The YokE-like PH domain-containing protein from Bacillaceae poses a problem of mixed chemistry. At the site considered here, aromatic and aliphatic side chains lie among acids and lysines, so a binder must cover nonpolar surface without burying unpaired charges.

Target sequence: MIADLQILHQQLKKNETIQGSIRCSLEVFIYKKIVRPGMLAATEKRLIFCADSIPGNELIESFDYANIEAIQLTRNLMNQYITIKYKKDTIKFKQLISEDIEDFMTKIKTYK

Starting nanobody (VHH) sequence: EVQLVESGGGLVKPGGSLRLSCAASGFTFSEFVMAWFRQAPGKEREFVSAISIDGSTDYADSVKGRFTISRDNAKNSLYLQMNSLRAEDTAVYYCAAFNPKSVRSEYNYWGQGTLVTVSS

Folding the sequences together gives this model.
């Protein structure tokens, strides 16, 4: 199952709307680093990531803006990724696919 | 309260065997990826072996064929059978639990470790 806007809408609370979304891969450390492709959305209150999944390996993560201490887009010819400092964790979104990543970052700034 | 308590460490001669145990409590054991790490004096903690919720296993190259990881979900226990031990296996061995459905470090747990010494 490929994560899309319908799956993301199912995660929303009442009166919560998606302000922007991108496809990307979430870097996950269990006992070694792997990446999970999926969709990242920004709402009025949080970032939500839903991984592409099959039954049994679902991953849905939520990062409320109040607990994001820092957010940074890193962009050069070889690398494009978003890093957030969330509580004591550093969370990285790689392999960004977006028509306008700067607009996505602006949406986050608007509500953060 | 989450607890991971390792046991079974000790002194053993090269070529010998030792079985480590890890007793877990305070979380749903069957939903976590379980792993062993080790840390030798003066070195960084390194991966040894892991066993996933579906029972699949992974091993560091240095221990493949000599170590066997297993779990017993009914007993909330993780095991490491260590055979053909070498001096370079000397380390503190740590039990670790990882939630496969979260990237947040607050859902990862670590034991206090058990010392394994392999010496002539």
């Amino acid at each position: 199952m490929i994560a899309d806007l319908q799956i993301l809408h199912q995660q929303l609370k009442k009166n919560e709307t998606i302000q922007g979304s991108i496809r990307c891969s979430l870097e996950v450390f269990i006992y070694k680093k792997i990446v999970r492709p999926g969709m990242l959305a920004a709402t009025e209150k949080r970032l939500i990531f839903c991984a592409d999944s099959i039954p049994g390996n679902e991953l849905i993560e939520s990062f409320d803006y109040a607990n994001i201490e820092a957010i940074q887009l890193t962009r050069n010819l070889m690398n494009q990724y978003i890093t957030i400092k969330y509580k004591k964790d550093t969370i990285k979104f790689k392999q960004l696919i977006s028509e306008d990543i700067e607009d996505f970052m602006t949406k986050i700034k608007t509500y953060k | 309260e989450v607890q991971l308590v390792e046991s079974g460490g000790g002194l053993v001669k090269p070529g010998g065997s030792l079985r480590l145990s890890c007793a877990a409590s305070g979380f749903t054991f069957s939903e976590f990826v379980m792993a062993w790490f080790r840390q030798a004096p003066g070195k960084e903690r390194e991966f040894v072996s892991a066993i996933s919720i579906d029972g699949s296993t992974d091993y560091a190259d240095s221990v493949k064929g000599r170590f066997t990881i297993s779990r017993d979900n009914a007993k909330n226990s993780l095991y490491l059978q260590m055979n053909s031990l070498r001096a370079e296996d000397t380390a503190v061995y740590y039990c670790a639990a990882f939630n496969p459905k979260s990237v947040r470090s607050e859902y990862n747990y670590w034991g206090q470790g058990t010392l394994v010494t392999v010496s002539s």

Structures and outcomes were computed rather than measured, with each replacement judged from the predicted interface. Numbering runs sequentially along each chain and follows no antibody scheme. Every variant was made from the running best nanobody, initially the starting design, and compared with it.

### Variant 1: V33L, R104Y

V33L enlarged a CDR1 residue lying against target I30 and Y31. R104Y replaced a CDR3 arginine that paired with target E61, hydrogen-bonded to the S62 backbone and rested on Y86, near the like-charged K87. The variant ranked lower. Its binding mode was uncertain, and neither replacement could be singled out.

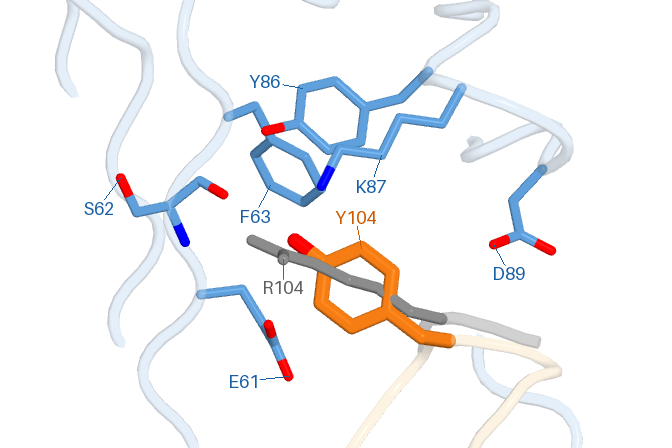
R104Y near target E61, Y86 and K87, with the old side chain gray, the new one orange and target residues blue. Each close-up shows one of several predicted models, with close polar atoms joined by dashes; a bond that most other predictions lack is treated as absent in the text.

### Variant 2: D58N, F98L

D58N neutralized a CDR2 aspartate that formed a salt bridge with target K32 and both touched and hydrogen-bonded to Y31. F98L removed a CDR3 ring covering target F29, I30 and Y31. This pair ranked far lower. No reliable complex emerged, but losing the charge, the ring or both may have been responsible.

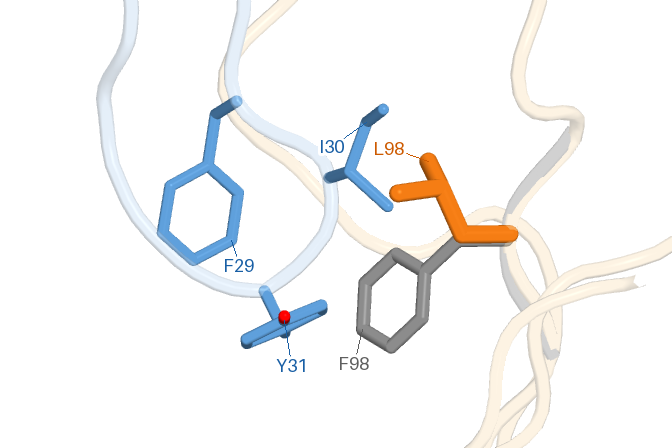
F98L, overlaid on the earlier design's pose, beside target F29, I30 and Y31.

### Variant 3: I53W

I53W enlarged a CDR2 residue that had no consistent target contact. The ranking was essentially unchanged, and the starting design was retained. The tryptophan only grazed target G56 and N57, probably burying too little surface to matter.

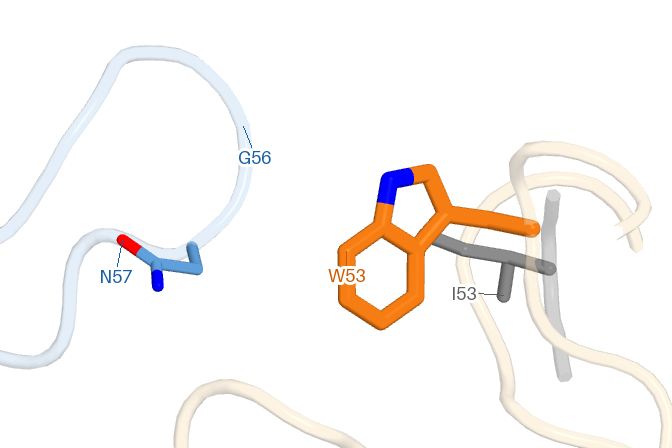
I53W beside target G56 and N57.

### Variant 4: D58E, P100A

D58E lengthened the acid engaging target Y31 and K32, while P100A replaced a CDR3 proline that brushed target I30 and L59. The result ranked lower and could not be placed confidently on the target. Proline restricts the backbone, so its removal may have loosened CDR3, although that effect was not isolated.

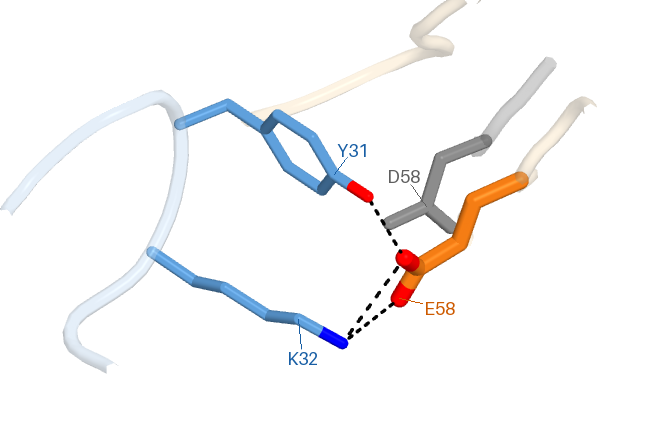
D58E beside target Y31 and K32.

### Variant 5: S102D, R104F

S102D and R104F replaced two CDR3 partners of target E61, a hydrogen-bonding serine and the salt-bridging arginine. Together they ranked lower. The geometry was unresolved, but placing an acid near E61 while removing a positive charge plausibly caused repulsion.

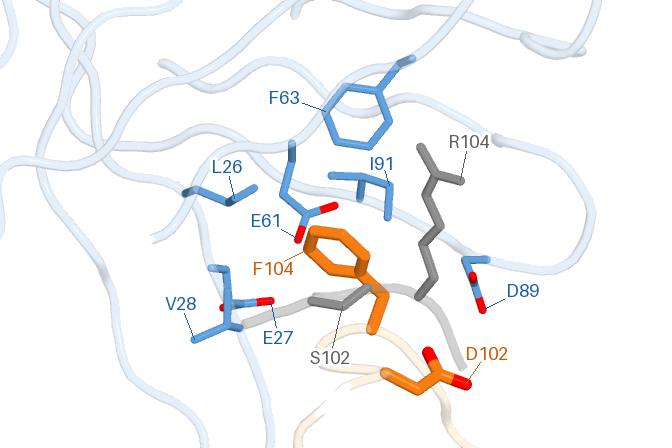
S102D and R104F near target E61, F63 and D89.

### Variant 6: V103A

V103A trimmed a CDR3 valine that sat among target L26, V28, E61 and I91, its backbone hydrogen-bonded to E61. It ranked higher and became the running best. Alanine kept the backbone bond and the L26 contact. Binder K101 gained contact with target N57, while binder V33 lost target I30. A smaller side chain may have let the loop settle more easily against the target's strands.

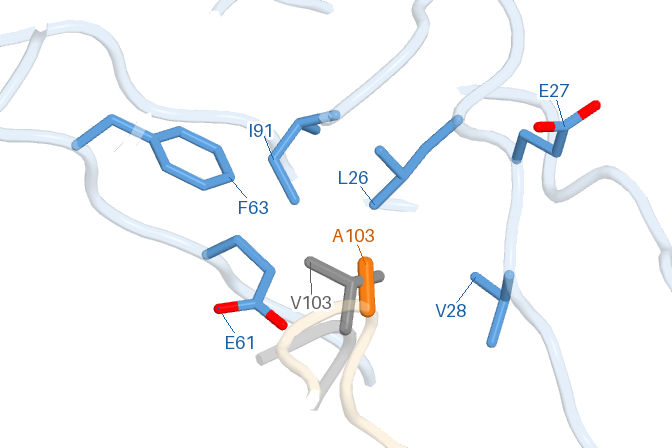
V103A among target L26, V28, E61 and I91.

### Variant 7: F98L

F98L, now made alone, removed the ring spanning target F29, I30 and Y31. The variant ranked lower than the running best. Leucine reached only F29, and binder D58 lost its hydrogen bond to target Y31, suggesting that the broad ring both covered this segment and helped position the tyrosine.

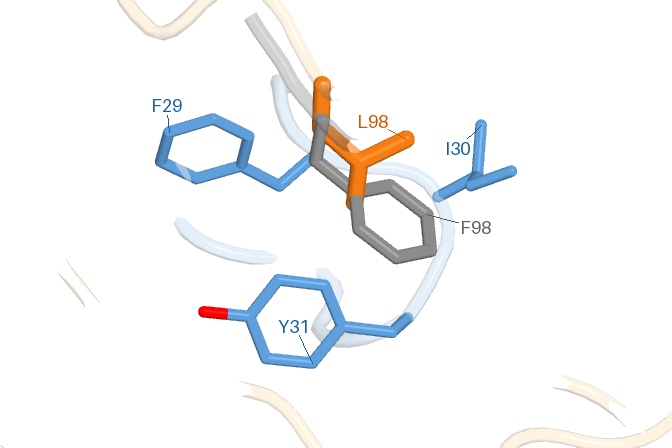
F98L beside target F29, I30 and Y31.

### Variant 8: S105K, E106R

In CDR3, S105K replaced a serine bonded to target D89 through both backbone and side chain, and E106R reversed a charge with no regular target partner. A lower ranking followed. Both new residues merely skimmed D89, the arginine also grazing target K87, although binder V33 regained target I30. Loose charge attraction apparently did not make up for two hydrogen bonds.

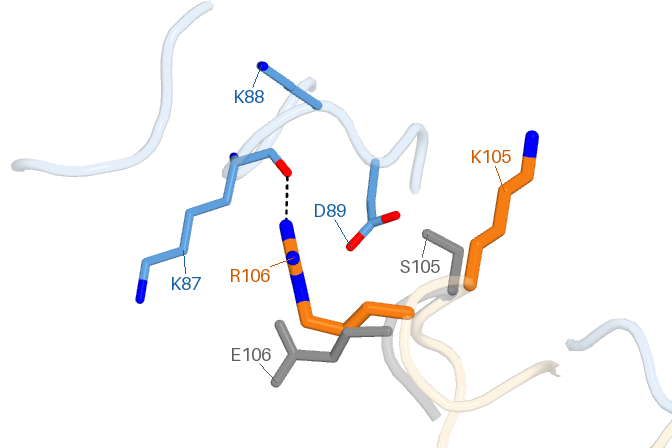
S105K and E106R near target K87, K88 and D89.

### Variant 9: F98Q, E106K

F98Q exchanged the ring over target F29, I30 and Y31 for an amide, and E106K made the unengaged glutamate basic. The combination ranked far lower, with no dependable binding mode. Lost nonpolar packing at position 98 would fit the F98L result, though the lysine may have contributed.

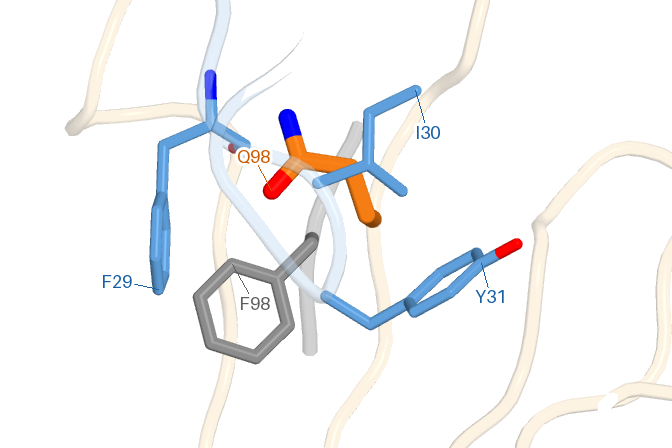
F98Q beside target F29, I30 and Y31.

### Variant 10: S105H, N108Y

S105H altered the serine bonded to target D89, and N108Y enlarged a CDR3 residue that scarcely reached target F29. This variant ranked lower. Yet histidine kept both bonds and added target K88, while tyrosine lay against F29 and bonded to its backbone. Elsewhere, packing was regained on target I30 and V28 and lost on N57. These contacts did not explain the decline.

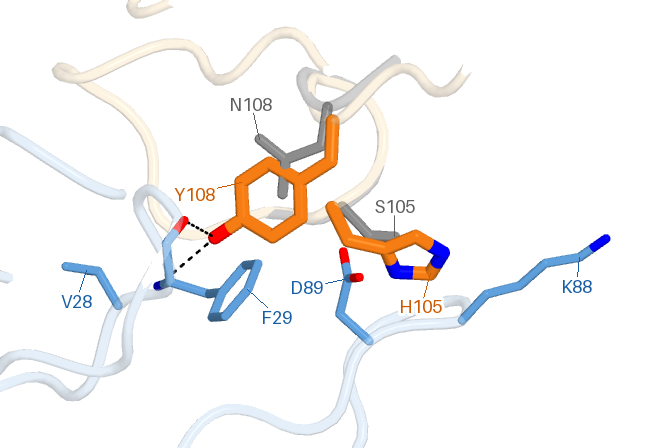
S105H and N108Y with target F29, K88 and D89.

### Variant 11: F32Y, Y107S

F32Y in CDR1 and Y107S in CDR3 changed residues lacking persistent target contacts. The pair ranked higher and was carried forward with V103A. Neither new residue engaged the target, but binder A103 now pressed against target E61, and binder R104 formed a salt bridge with target D89. An indirect effect on loop shape, from either replacement, seemed likely.

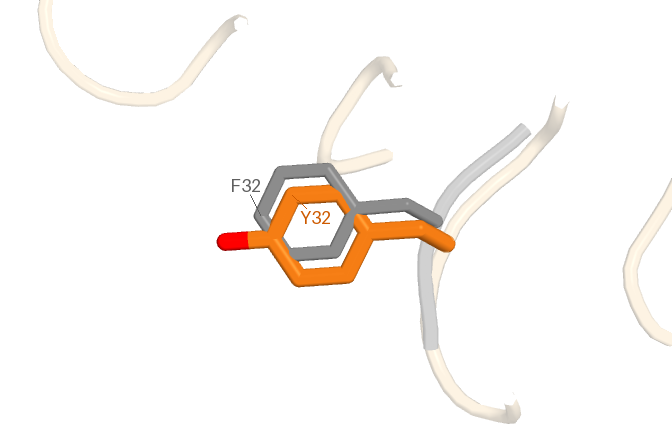
F32Y, with no target residue near enough to be drawn.

### Variant 12: S102R, A103N

S102R replaced the serine hydrogen-bonded to target E61, and A103N enlarged the alanine against target L26 and E61. They ranked far lower. The new arginine hardly reached E61, while asparagine kept the backbone bond, touched target V28 and bonded to the F29 backbone. Binder R104 switched from target D89 to E61. The added bulk may have displaced the loop.

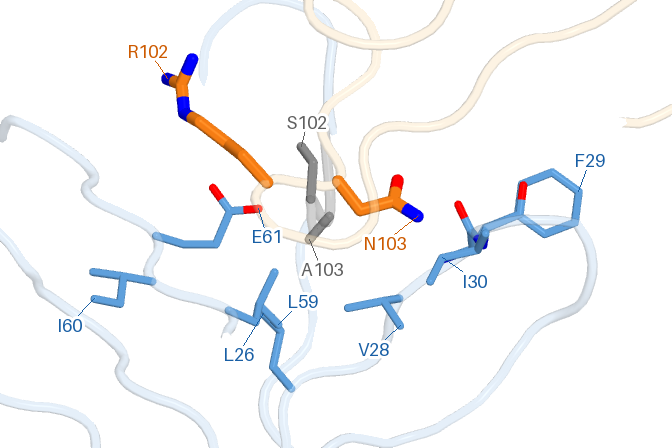
S102R and A103N near target L26, V28, F29 and E61.

### Variant 13: A50Y, A103V

A50Y enlarged a CDR2 alanine touching target Y31, and A103V restored valine beside target L26 and E61. The design ranked far lower, and its placement was uncertain. The reversion undid an earlier gain, and the new ring may also have crowded Y31.

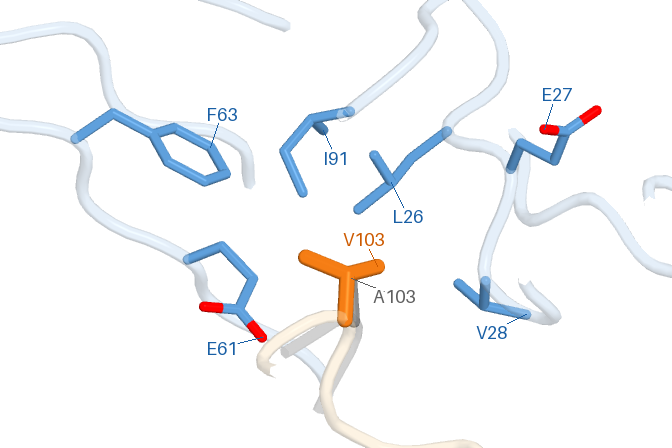
A103V among target L26, V28, E61 and I91.

### Variant 14: V33I, R104Y

V33I extended the valine that by now again touched both target I30 and Y31. R104Y removed the arginine resting on target Y86 and paired with D89. The variant ranked far below the running best. Isoleucine kept both contacts and tyrosine met target F63, Y86 and D89, but the salt bridge disappeared, as did binder S102's bond to target E61. Extra packing probably could not offset these polar losses.

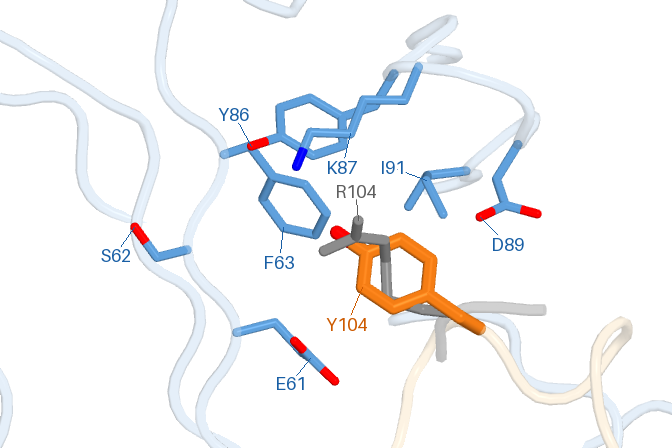
R104Y near target F63, Y86 and D89.

### Variant 15: I53W, D58E

I53W, at a position free of target contacts, was combined with D58E, at the acid engaging target Y31 and K32. This variant ranked higher and became the running best. Glutamate preserved the aspartate's interactions, and tryptophan found no lasting partner. Binder K101 lost a salt bridge to the target's own E58, and binder A103 its packing against target E61. The contacts left the gain unexplained, though earlier results with these replacements suggested that sequence context mattered.

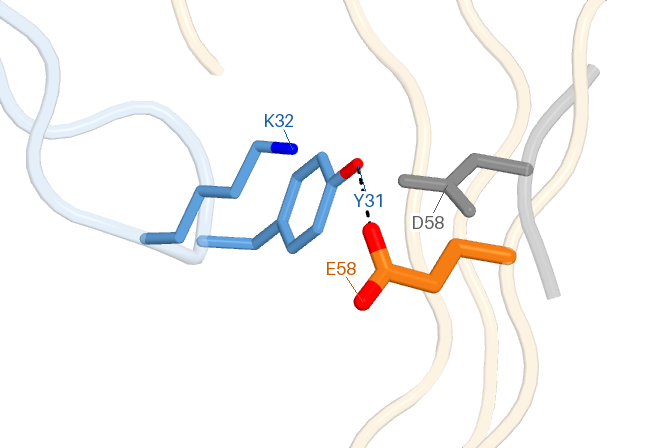
D58E beside target Y31 and K32.

### Variant 16: V33M, K101V

V33M lengthened the residue on target I30 and Y31. K101V replaced a CDR3 lysine that touched target N57 and hydrogen-bonded to the G56 backbone. The pair ranked far lower. Methionine retained both contacts, while valine lay against target N57 and E58 without the hydrogen bond. That loss, or the cost of ordering a flexible methionine, may have been responsible.

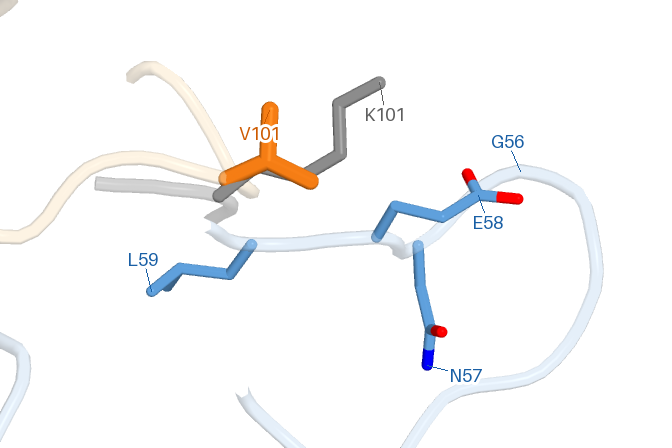
K101V near target G56, N57 and E58.

### The final design

Variant 15 was the best overall. It carried F32Y, I53W, D58E, V103A and Y107S, ranked far higher than the start and had a confidently predicted interface.

Final sequence: EVQLVESGGGLVKPGGSLRLSCAASGFTFSEYVMAWFRQAPGKEREFVSAISWDGSTEYADSVKGRFTISRDNAKNSLYLQMNSLRAEDTAVYYCAAFNPKSARSESNYWGQGTLVTVSS

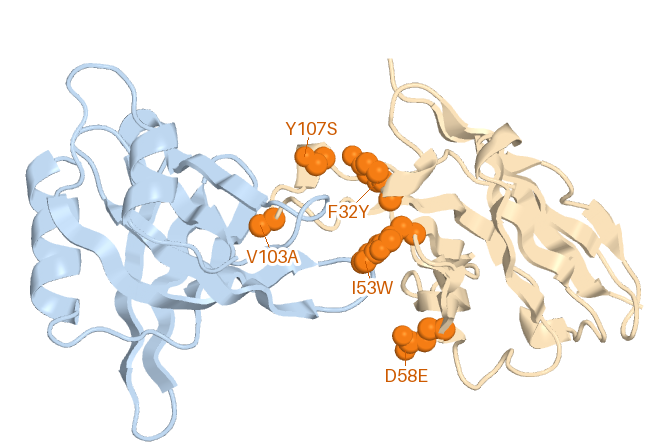
The final complex, with the target pale blue, the binder pale orange and side chains differing from the start as orange spheres.

The predictions favored a nonpolar cradle for target Y31, built from binder V33, a small A50, an aromatic F98 and the framework residues F37 and F47, the last two never varied. An acid at binder position 58 completed it by engaging target Y31 and K32.

Along CDR3, they favored a run of polar interactions: binder P100's backbone with target R36, K101 with the target G56 backbone, S102 and the backbone of a compact A103 with target E61, and R104 and S105 with target D89.

The clearest things to avoid, each tested alone, were leucine in place of binder F98 and valine rather than alanine at 103. Paired replacements argued more tentatively against enlarging binder positions 33, 50, 102 or 105, making 106 basic, or giving up K101 or R104. Additional contacts alone did not ensure better predicted binding.